# Minibinder edits against a Caldisericum exile PadR protein

The target was the transcription regulator PadR N-terminal domain-containing protein from Caldisericum exile.

Target sequence: MGGIFDFCDKKKNFFVASVFGARQFITFYILHLVHEKPLYGEAISKKVTELLSNLWQPSPGFMYPILKRLESHGLIKGKWDYSEAHPRYIYEITEKGKAEYFKYKEVFETKLDELIQVLENVKKEVFNK

Starting minibinder sequence: DSEVEALLNRGVKYSKEEMKIIFEAVEKKYEELKKSGKLTEDLELLYESLKDMYKYSKKYPFSDELEKWYIEGAKDLIYAN

In silico complex, binder last:
């Protein structure tokens, strides 16, 4: 059983496969958010935008495929929340989602450290910083 | 085409009939992408999400925030490649 966090660039060389793509990173971050507490989609989008230092606000065309893929793999589930005058669709993590989250969390920090090191190398080489 | 574009760019409160017109444009584009072989997995998932939200909107009105989000998603599909 392959996990949803399998990198879509597996066909590429090792360097590309070792660099976490924006989609896979955001997918993991969304799972982290929903692991912390149930959230509706607009709140998730706001938190992703804040993570990106407001440099980019992902559109629904980027966000919905991620959310739907997580849902179809059974990692999150959505339900309508009727507690307000205008119901919202709230996502919460499943037990399967928690297992996948912690599985990827164990290796994700190493991938991030590798990316950070590459970016620092570029900064040092190009800008002597 | 031009009617749908005007609706999408208005960006404010849509009647049930206007929502139907927008979703019909979503369906039309979906079928065009499918027939032309340009339907990616991401576009399929976007369409599924928009369809589920549209079905819900027939029973319960969207909040302003959810409506805006839905319309942005509809634009993403209608204007896809």
């Amino acid at each position: 059983m392959g996990g949803i966090f399998d990198f879509c660039d597996k066909k590429k060389n090792f360097f590309v496969a070792s660099v976490f793509g924006a989609r896979q990173f955001i997918t993991f971050y969304i799972l982290h958010l929903v692991h912390e507490k149930p959230l509706y989609g607009e709140a998730i989008s706001k938190k992703v935008t804040e993570l990106l230092s407001n440099l980019w606000q992902p559109s629904p065309g980027f966000m919905y495929p991620i959310l739907k893929r997580l849902e179809s793999h059974g990692l999150i589930k959505g339900k309508w929340d009727y507690s307000e005058a205008h119901p919202r669709y709230i996502y919460e993590i499943t037990e399967k989602g928690k297992a996948e989250y912690f599985k990827y969390k164990e290796v994700f920090e190493t991938k991030l450290d590798e990316l950070i090191q590459v970016l620092e190398n570029v900064k040092k080489e190009v800008f002597n910083k | 085409d031009s009617e749908v574009e005007a609706l999408l760019n208005r960006g404010v409160k849509y009647s049930k009939e206007e929502m139907k017109i927008i979703f019909e444009a979503v369906e039309k584009k979906y079928e065009e992408l499918k027939k032309s072989g340009k339907l990616t997995e991401d576009l399929e998932l976007l369409y599924e999400s928009l369809k589920d939200m549209y079905k819900y909107s027939k029973k319960y009105p969207f909040s302003d925030e959810l409506e805006k989000w839905y319309i942005e998603g509809a634009k993403d599909l209608i204007y896809a490649n």

All structures and binding effects were computed from modelled interfaces rather than measured.

1. S49I was predicted to impair binding, so the starting design remained the current lead. Ser49, in binder helix 3, had rested against the target's Tyr64, whereas the mutant could not be placed reliably on the target. A bulkier, branched side chain may not have fitted there.

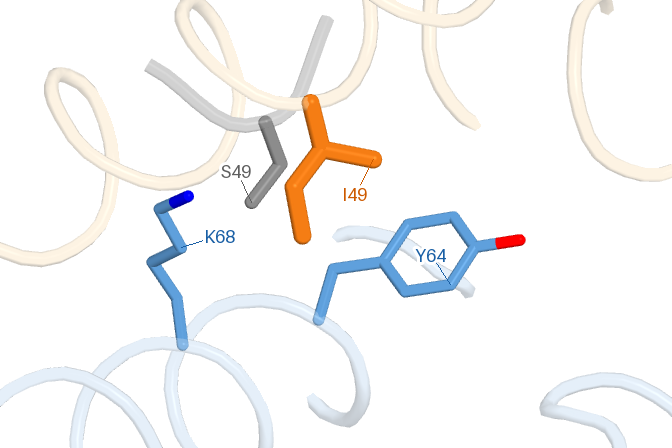
S49I with target Tyr64 and Lys68, showing the old side chain in gray, the new one in orange and target residues in blue. Here and below, any dashes link polar atoms that lie close in one sampled model; some don't hold up in repeat predictions, and the text doesn't count them.

2. F62N was predicted to be neutral and was not kept. In the binder loop between helices 3 and 4, phenylalanine and asparagine alike only grazed the target's His86. Contacts from binder Pro61 to His86 and from binder Trp69 to target Ser59 disappeared at no evident cost.

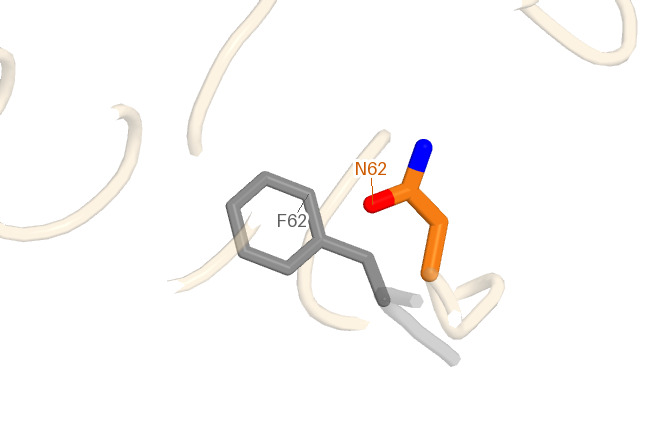
F62N, with the old binder laid onto the new pose and no target residue near enough to draw.

3. S63A was predicted to be beneficial, and this mutant became the current lead. The loop residue lay against the target's His86 both before and after losing its hydroxyl, so the contacts did not explain the gain.

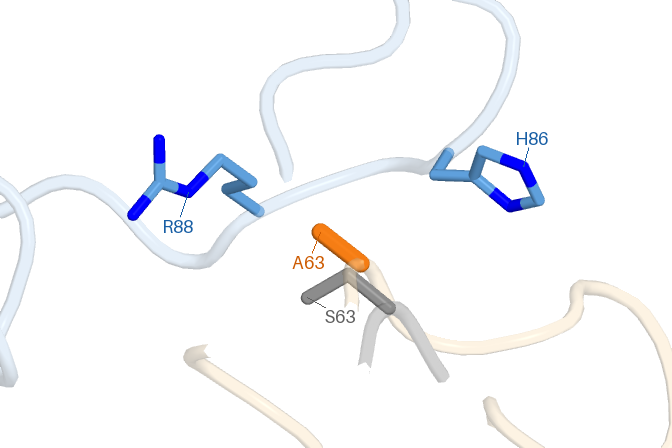
S63A with target His86 and Arg88.

4. With S49D, predicted affinity fell sharply, and the edit was dropped. Serine had contacted the target's Tyr64, but aspartate gave no dependable binding pose. Burying a charge beside that ring would probably be costly, and together with the isoleucine result this suggested a need for a small, uncharged residue.

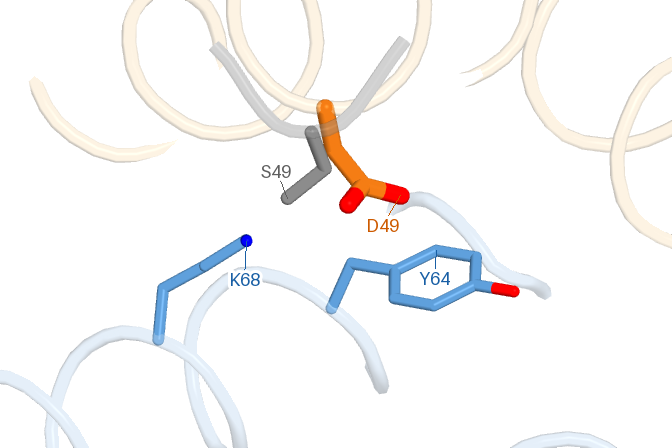
S49D with target Tyr64 and Lys68.

5. The double mutant M53H and Y56E was predicted to bind far better and became the current lead. In helix 3, Met53 had reached only the target's Tyr64, while His53 also met Trp80 and Tyr89. Binder Glu56 kept the tyrosine's contact with target Trp80 and added packing and a hydrogen bond to Tyr82. The binder's Phe62 also settled against Trp80. A flat histidine ring and a hydrogen-bond acceptor plausibly suited this aromatic patch, though neither edit could be credited alone.

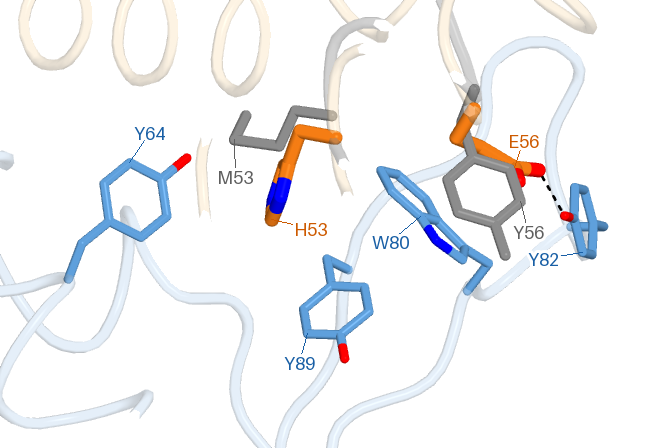
M53H and Y56E with target Tyr64, Trp80, Tyr82 and Tyr89.

6. E72D left predicted affinity about the same and was not carried forward. Both acidic side chains lay against the target's Pro60 from helix 4, so that contact apparently did not need glutamate's extra length.

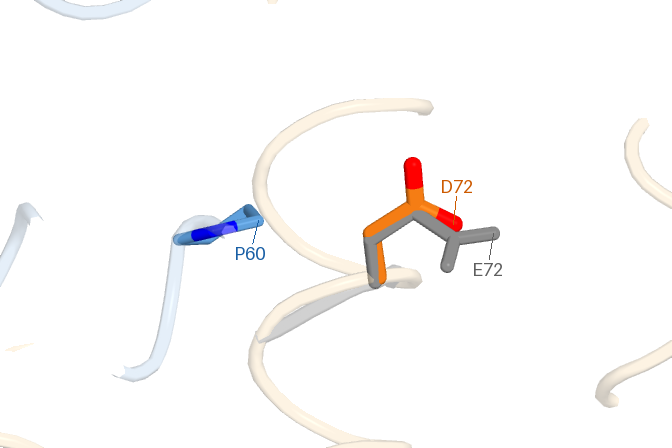
E72D with target Pro60.

7. E56M with L66V was expected to hurt, and the current lead stood. Binder Met56 still touched the target's Trp80 and Tyr82 but lacked the hydrogen bond to Tyr82. In helix 4, Leu66 had contacted Trp80, whereas the shorter valine merely brushed target Glu42 and Arg88. Binder Phe62 also lost Trp80, and Ala63 lost Arg88. The missing hydrogen bond, the looser packing or both could have been responsible.

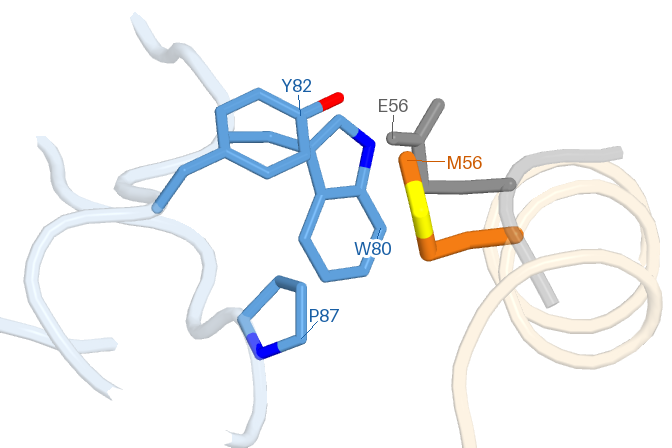
E56M with target Trp80, Tyr82 and Pro87.

8. A63L was predicted to be strongly deleterious and was discarded. In the current lead, Ala63 sat against the target's Arg88, but leucine met His86 instead. Binder His53 lost its packing with target Tyr89, as did Glu56 with target Tyr82, and the backbone hydrogen bond from binder Pro61 to His86 broke. The larger side chain may have displaced the loop and disturbed the adjoining helix.

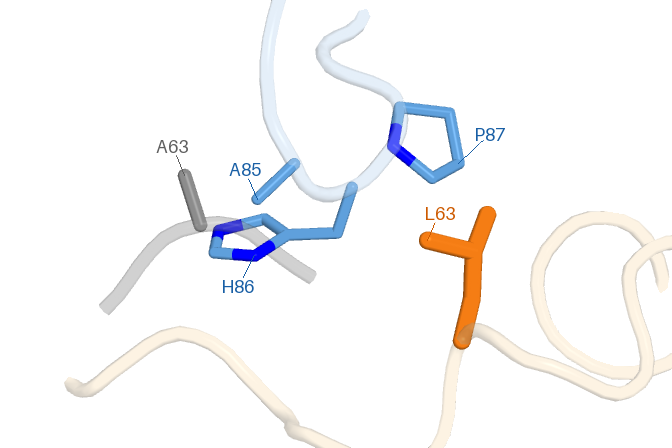
A63L with target Ala85, His86 and Pro87, the old binder laid onto the new pose.

9. E48A was expected neither to help nor to hurt, and was not adopted. Glu48 in helix 3 made only marginal contact with the target's Lys68, as did alanine, suggesting that its charge contributed little.

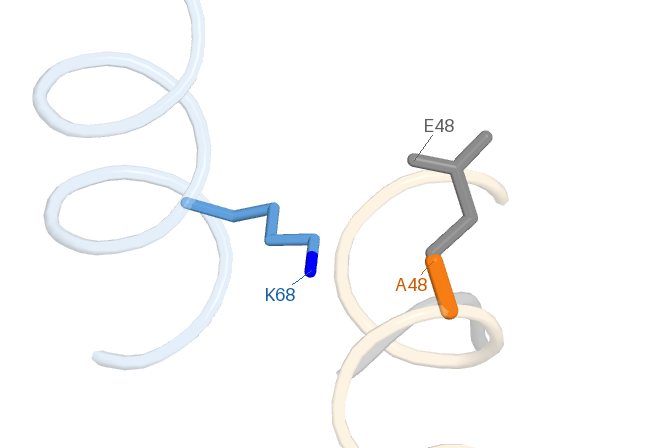
E48A with target Lys68.

10. The D42Y mutant was predicted to bind worse and was set aside. Asp42 in helix 3 had formed salt bridges with the target's Arg23 and Arg69 and touched Pro65. Tyrosine lay against Arg23 and Pro65 and hydrogen-bonded to Arg69, which probably did not make up for the lost charge pairing. Elsewhere, binder Leu46 gained contact with Pro65, while Glu56 stopped packing against target Tyr82.

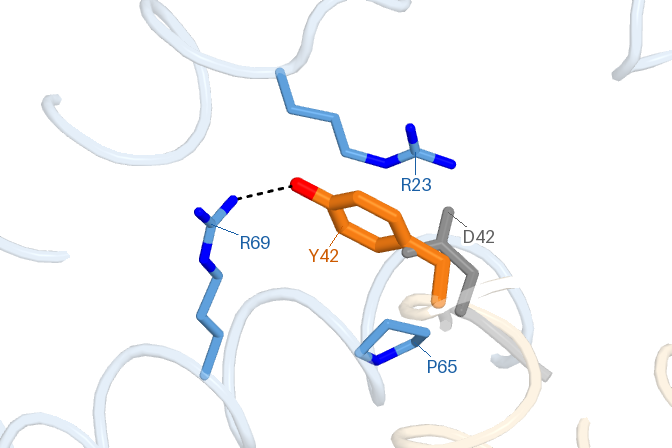
D42Y with target Arg23, Pro65 and Arg69.

11. Predicted affinity also fell with D42W, leaving the current lead in place. Tryptophan exchanged the aspartate's salt bridges for broad contact with the target's Phe7, Arg23, Phe62, Pro65 and Ile66, plus a hydrogen bond to the Gly61 backbone. Binder Leu50 gained packing with target Tyr64, and binder Glu65 a salt bridge with target Lys46. As with tyrosine, added surface seemed to be worth less than a negative charge beside the arginines.

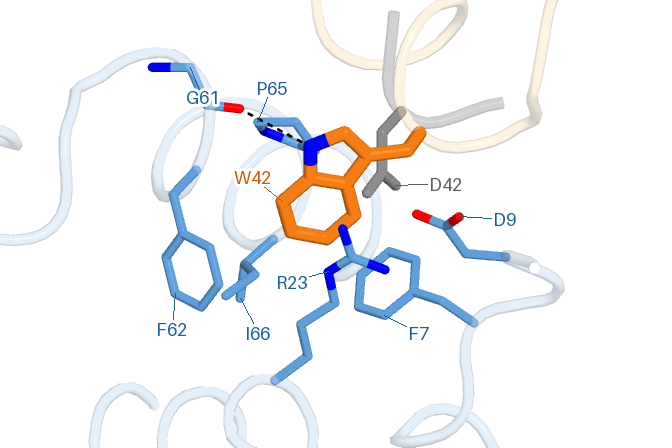
D42W with target Phe7, Arg23, Gly61, Phe62, Pro65 and Ile66.

12. L46I and E56L together were predicted to impair binding severely, and neither was kept. In helix 3, Ile46 retained leucine's contacts with the target's Gly61 and Tyr64 and added Pro65. Binder Leu56 held on to target Trp80 but lost both the packing and the hydrogen bond with Tyr82. Binder Glu41 gained packing with target Arg69, while binder His53, Phe62 and Ala63 parted from target Tyr89, Trp80 and Arg88, respectively. Loosening around the aromatic patch was a plausible cause, but the edits were not tested separately.

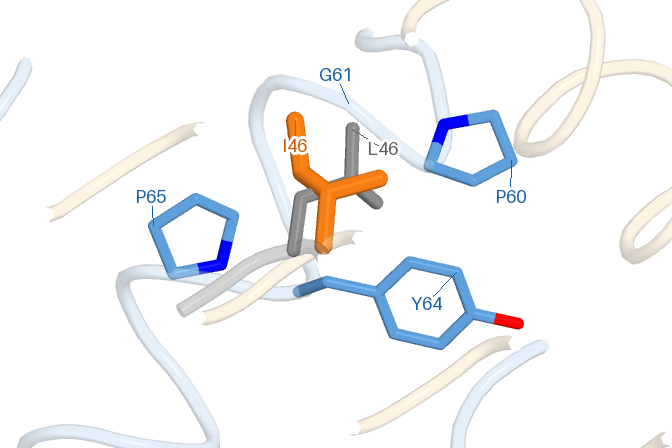
L46I with target Pro60, Gly61, Tyr64 and Pro65.

13. L46D was expected to hurt greatly and was rejected. Binder Leu46 had covered the target's Gly61 and Tyr64, and with aspartate no trustworthy arrangement of the complex emerged. A carboxylate would probably have had to shed water there without gaining a positive partner.

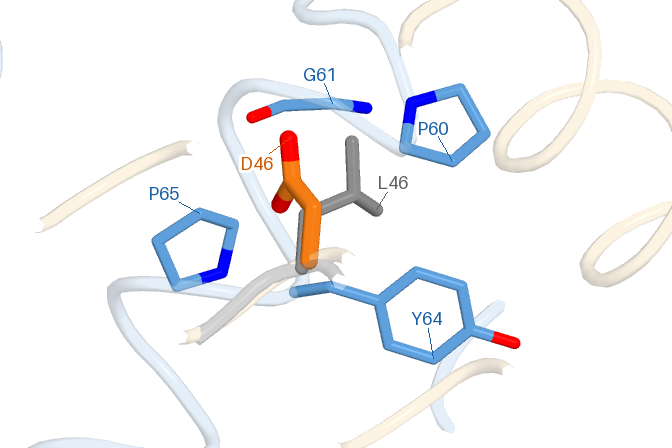
L46D laid onto the earlier design's pose, with target Pro60, Gly61, Tyr64 and Pro65.

14. The mutant carrying L50Y and H53I was predicted to bind far worse, so the current lead was unchanged. In helix 3, Leu50 had only skimmed the target's Tyr64, and tyrosine found no consistent contact. Binder Ile53 kept Tyr64 but gave up histidine's contacts with target Trp80 and Tyr89. Binder Phe62 and Ala63 again lost target Trp80 and Arg88. This fitted a role for histidine in spanning the aromatic residues, although the bulk of Tyr50 may also have mattered.

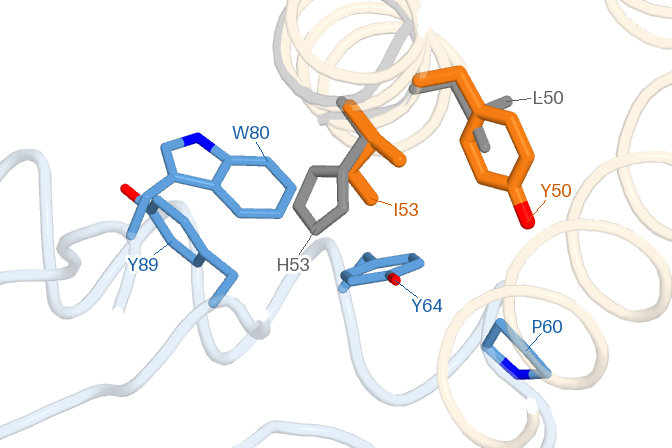
L50Y and H53I with target Pro60, Tyr64, Trp80 and Tyr89.

15. D52W was predicted to be deleterious and was not retained. Asp52 in helix 3 had made a salt bridge with the target's Lys68, whereas tryptophan leaned on Trp80 and Tyr89. As at binder position 42, aromatic packing appeared to be a poor substitute for a charge pair.

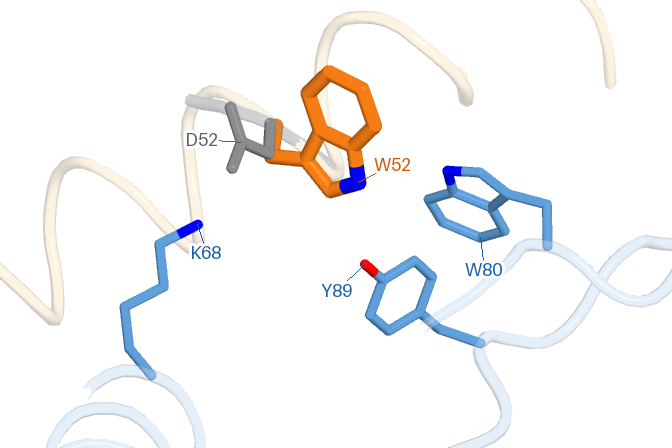
D52W with target Lys68, Trp80 and Tyr89.

16. Predicted affinity rose with W69F, and this mutant became the current lead. Trp69 in helix 4 had contacted the target's Ser45, Pro60, Met63 and Tyr64, with a hydrogen bond to Tyr64. Phenylalanine lost that bond but kept the packing and extended it to target Gly41 and Glu42. Binder Ala63 also gained contact with target His86 and a backbone-to-backbone hydrogen bond with Pro87. The smaller ring may have allowed the helix and loop to sit more snugly.

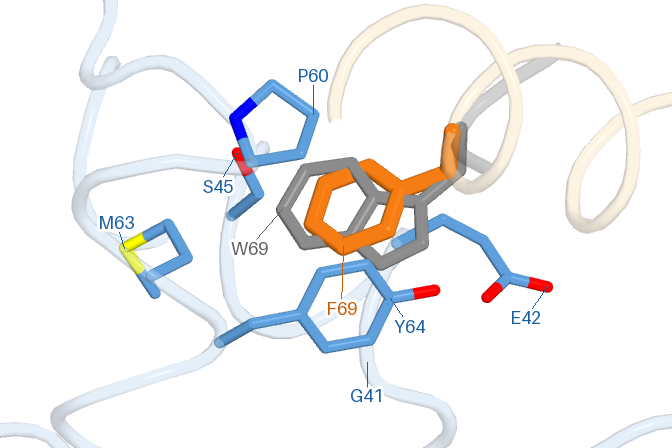
W69F with target Gly41, Glu42, Ser45, Pro60, Met63 and Tyr64.

17. E56V combined with F62D was predicted to be strongly deleterious and was dropped. Binder Val56 touched the target's Trp80 and Pro87 but could not make glutamate's hydrogen bond to Tyr82. In the loop, Phe62 had rested on Trp80, while aspartate scarcely reached target His86. Binder His53 gained a hydrogen bond to target Tyr64 but lost Tyr89, and binder Pro61 lost its packing and backbone hydrogen bond with His86. Either edit could have been responsible, since the neutral F62N result came before Phe62 had engaged Trp80.

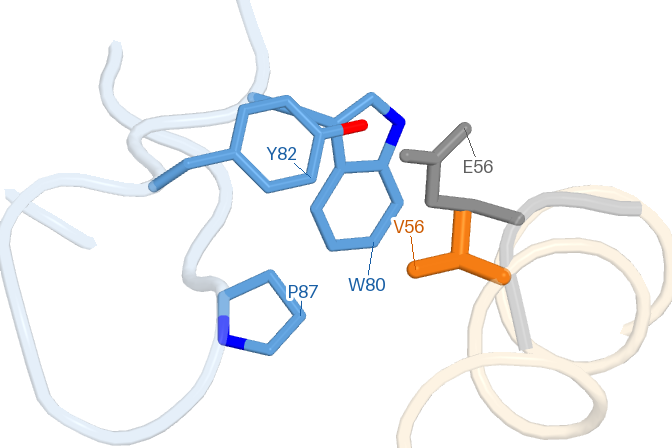
E56V with target Trp80, Tyr82 and Pro87.

The best design overall was mutant 16, which carried M53H, Y56E, S63A and W69F. It was predicted to bind far better than the starting design, and its interface was modelled with confidence.

Final sequence: DSEVEALLNRGVKYSKEEMKIIFEAVEKKYEELKKSGKLTEDLELLYESLKDHYKESKKYPFADELEKFYIEGAKDLIYAN

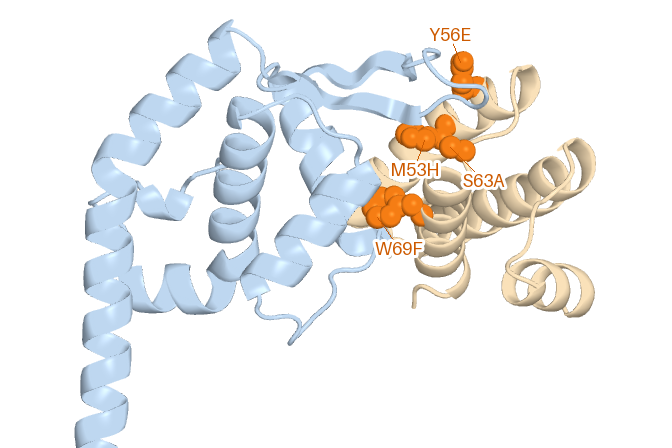
The final complex, with the target in pale blue, the binder in pale orange and the side chains that differ from the start as orange spheres.

Along binder helix 3, the predictions favored acidic residues facing the target's basic ones: Asp42 with Arg23 and Arg69, and Asp52 with Lys68. Between these, they favored a hydrophobic Leu46 over target Gly61 and Tyr64, and a small, uncharged Ser49 against Tyr64. The target's aromatic patch was best served by binder His53 and Glu56 together, the first spanning Tyr64, Trp80 and Tyr89 and the second hydrogen-bonding to Tyr82, although neither position was ever edited alone.

In the binder's loop and helix 4, the predictions favored a small alanine at 63 and phenylalanine over tryptophan at 69, with the hydrophobic Phe62 and Leu66 retained against target Trp80. Positions 48 and 72 tolerated the shorter side chains tried. Binder Glu41, Leu45, Tyr60, Pro61, Glu65 and Asp76 also formed part of the interface, but their preferences went untested.

The predictions disfavored trading the salt bridges at binder positions 42 and 52 for large aromatics, putting aspartate at 46 or 49, and adding bulk at 49 or 63. Every double mutant that replaced His53 or Glu56 with a nonpolar side chain was also predicted to bind worse.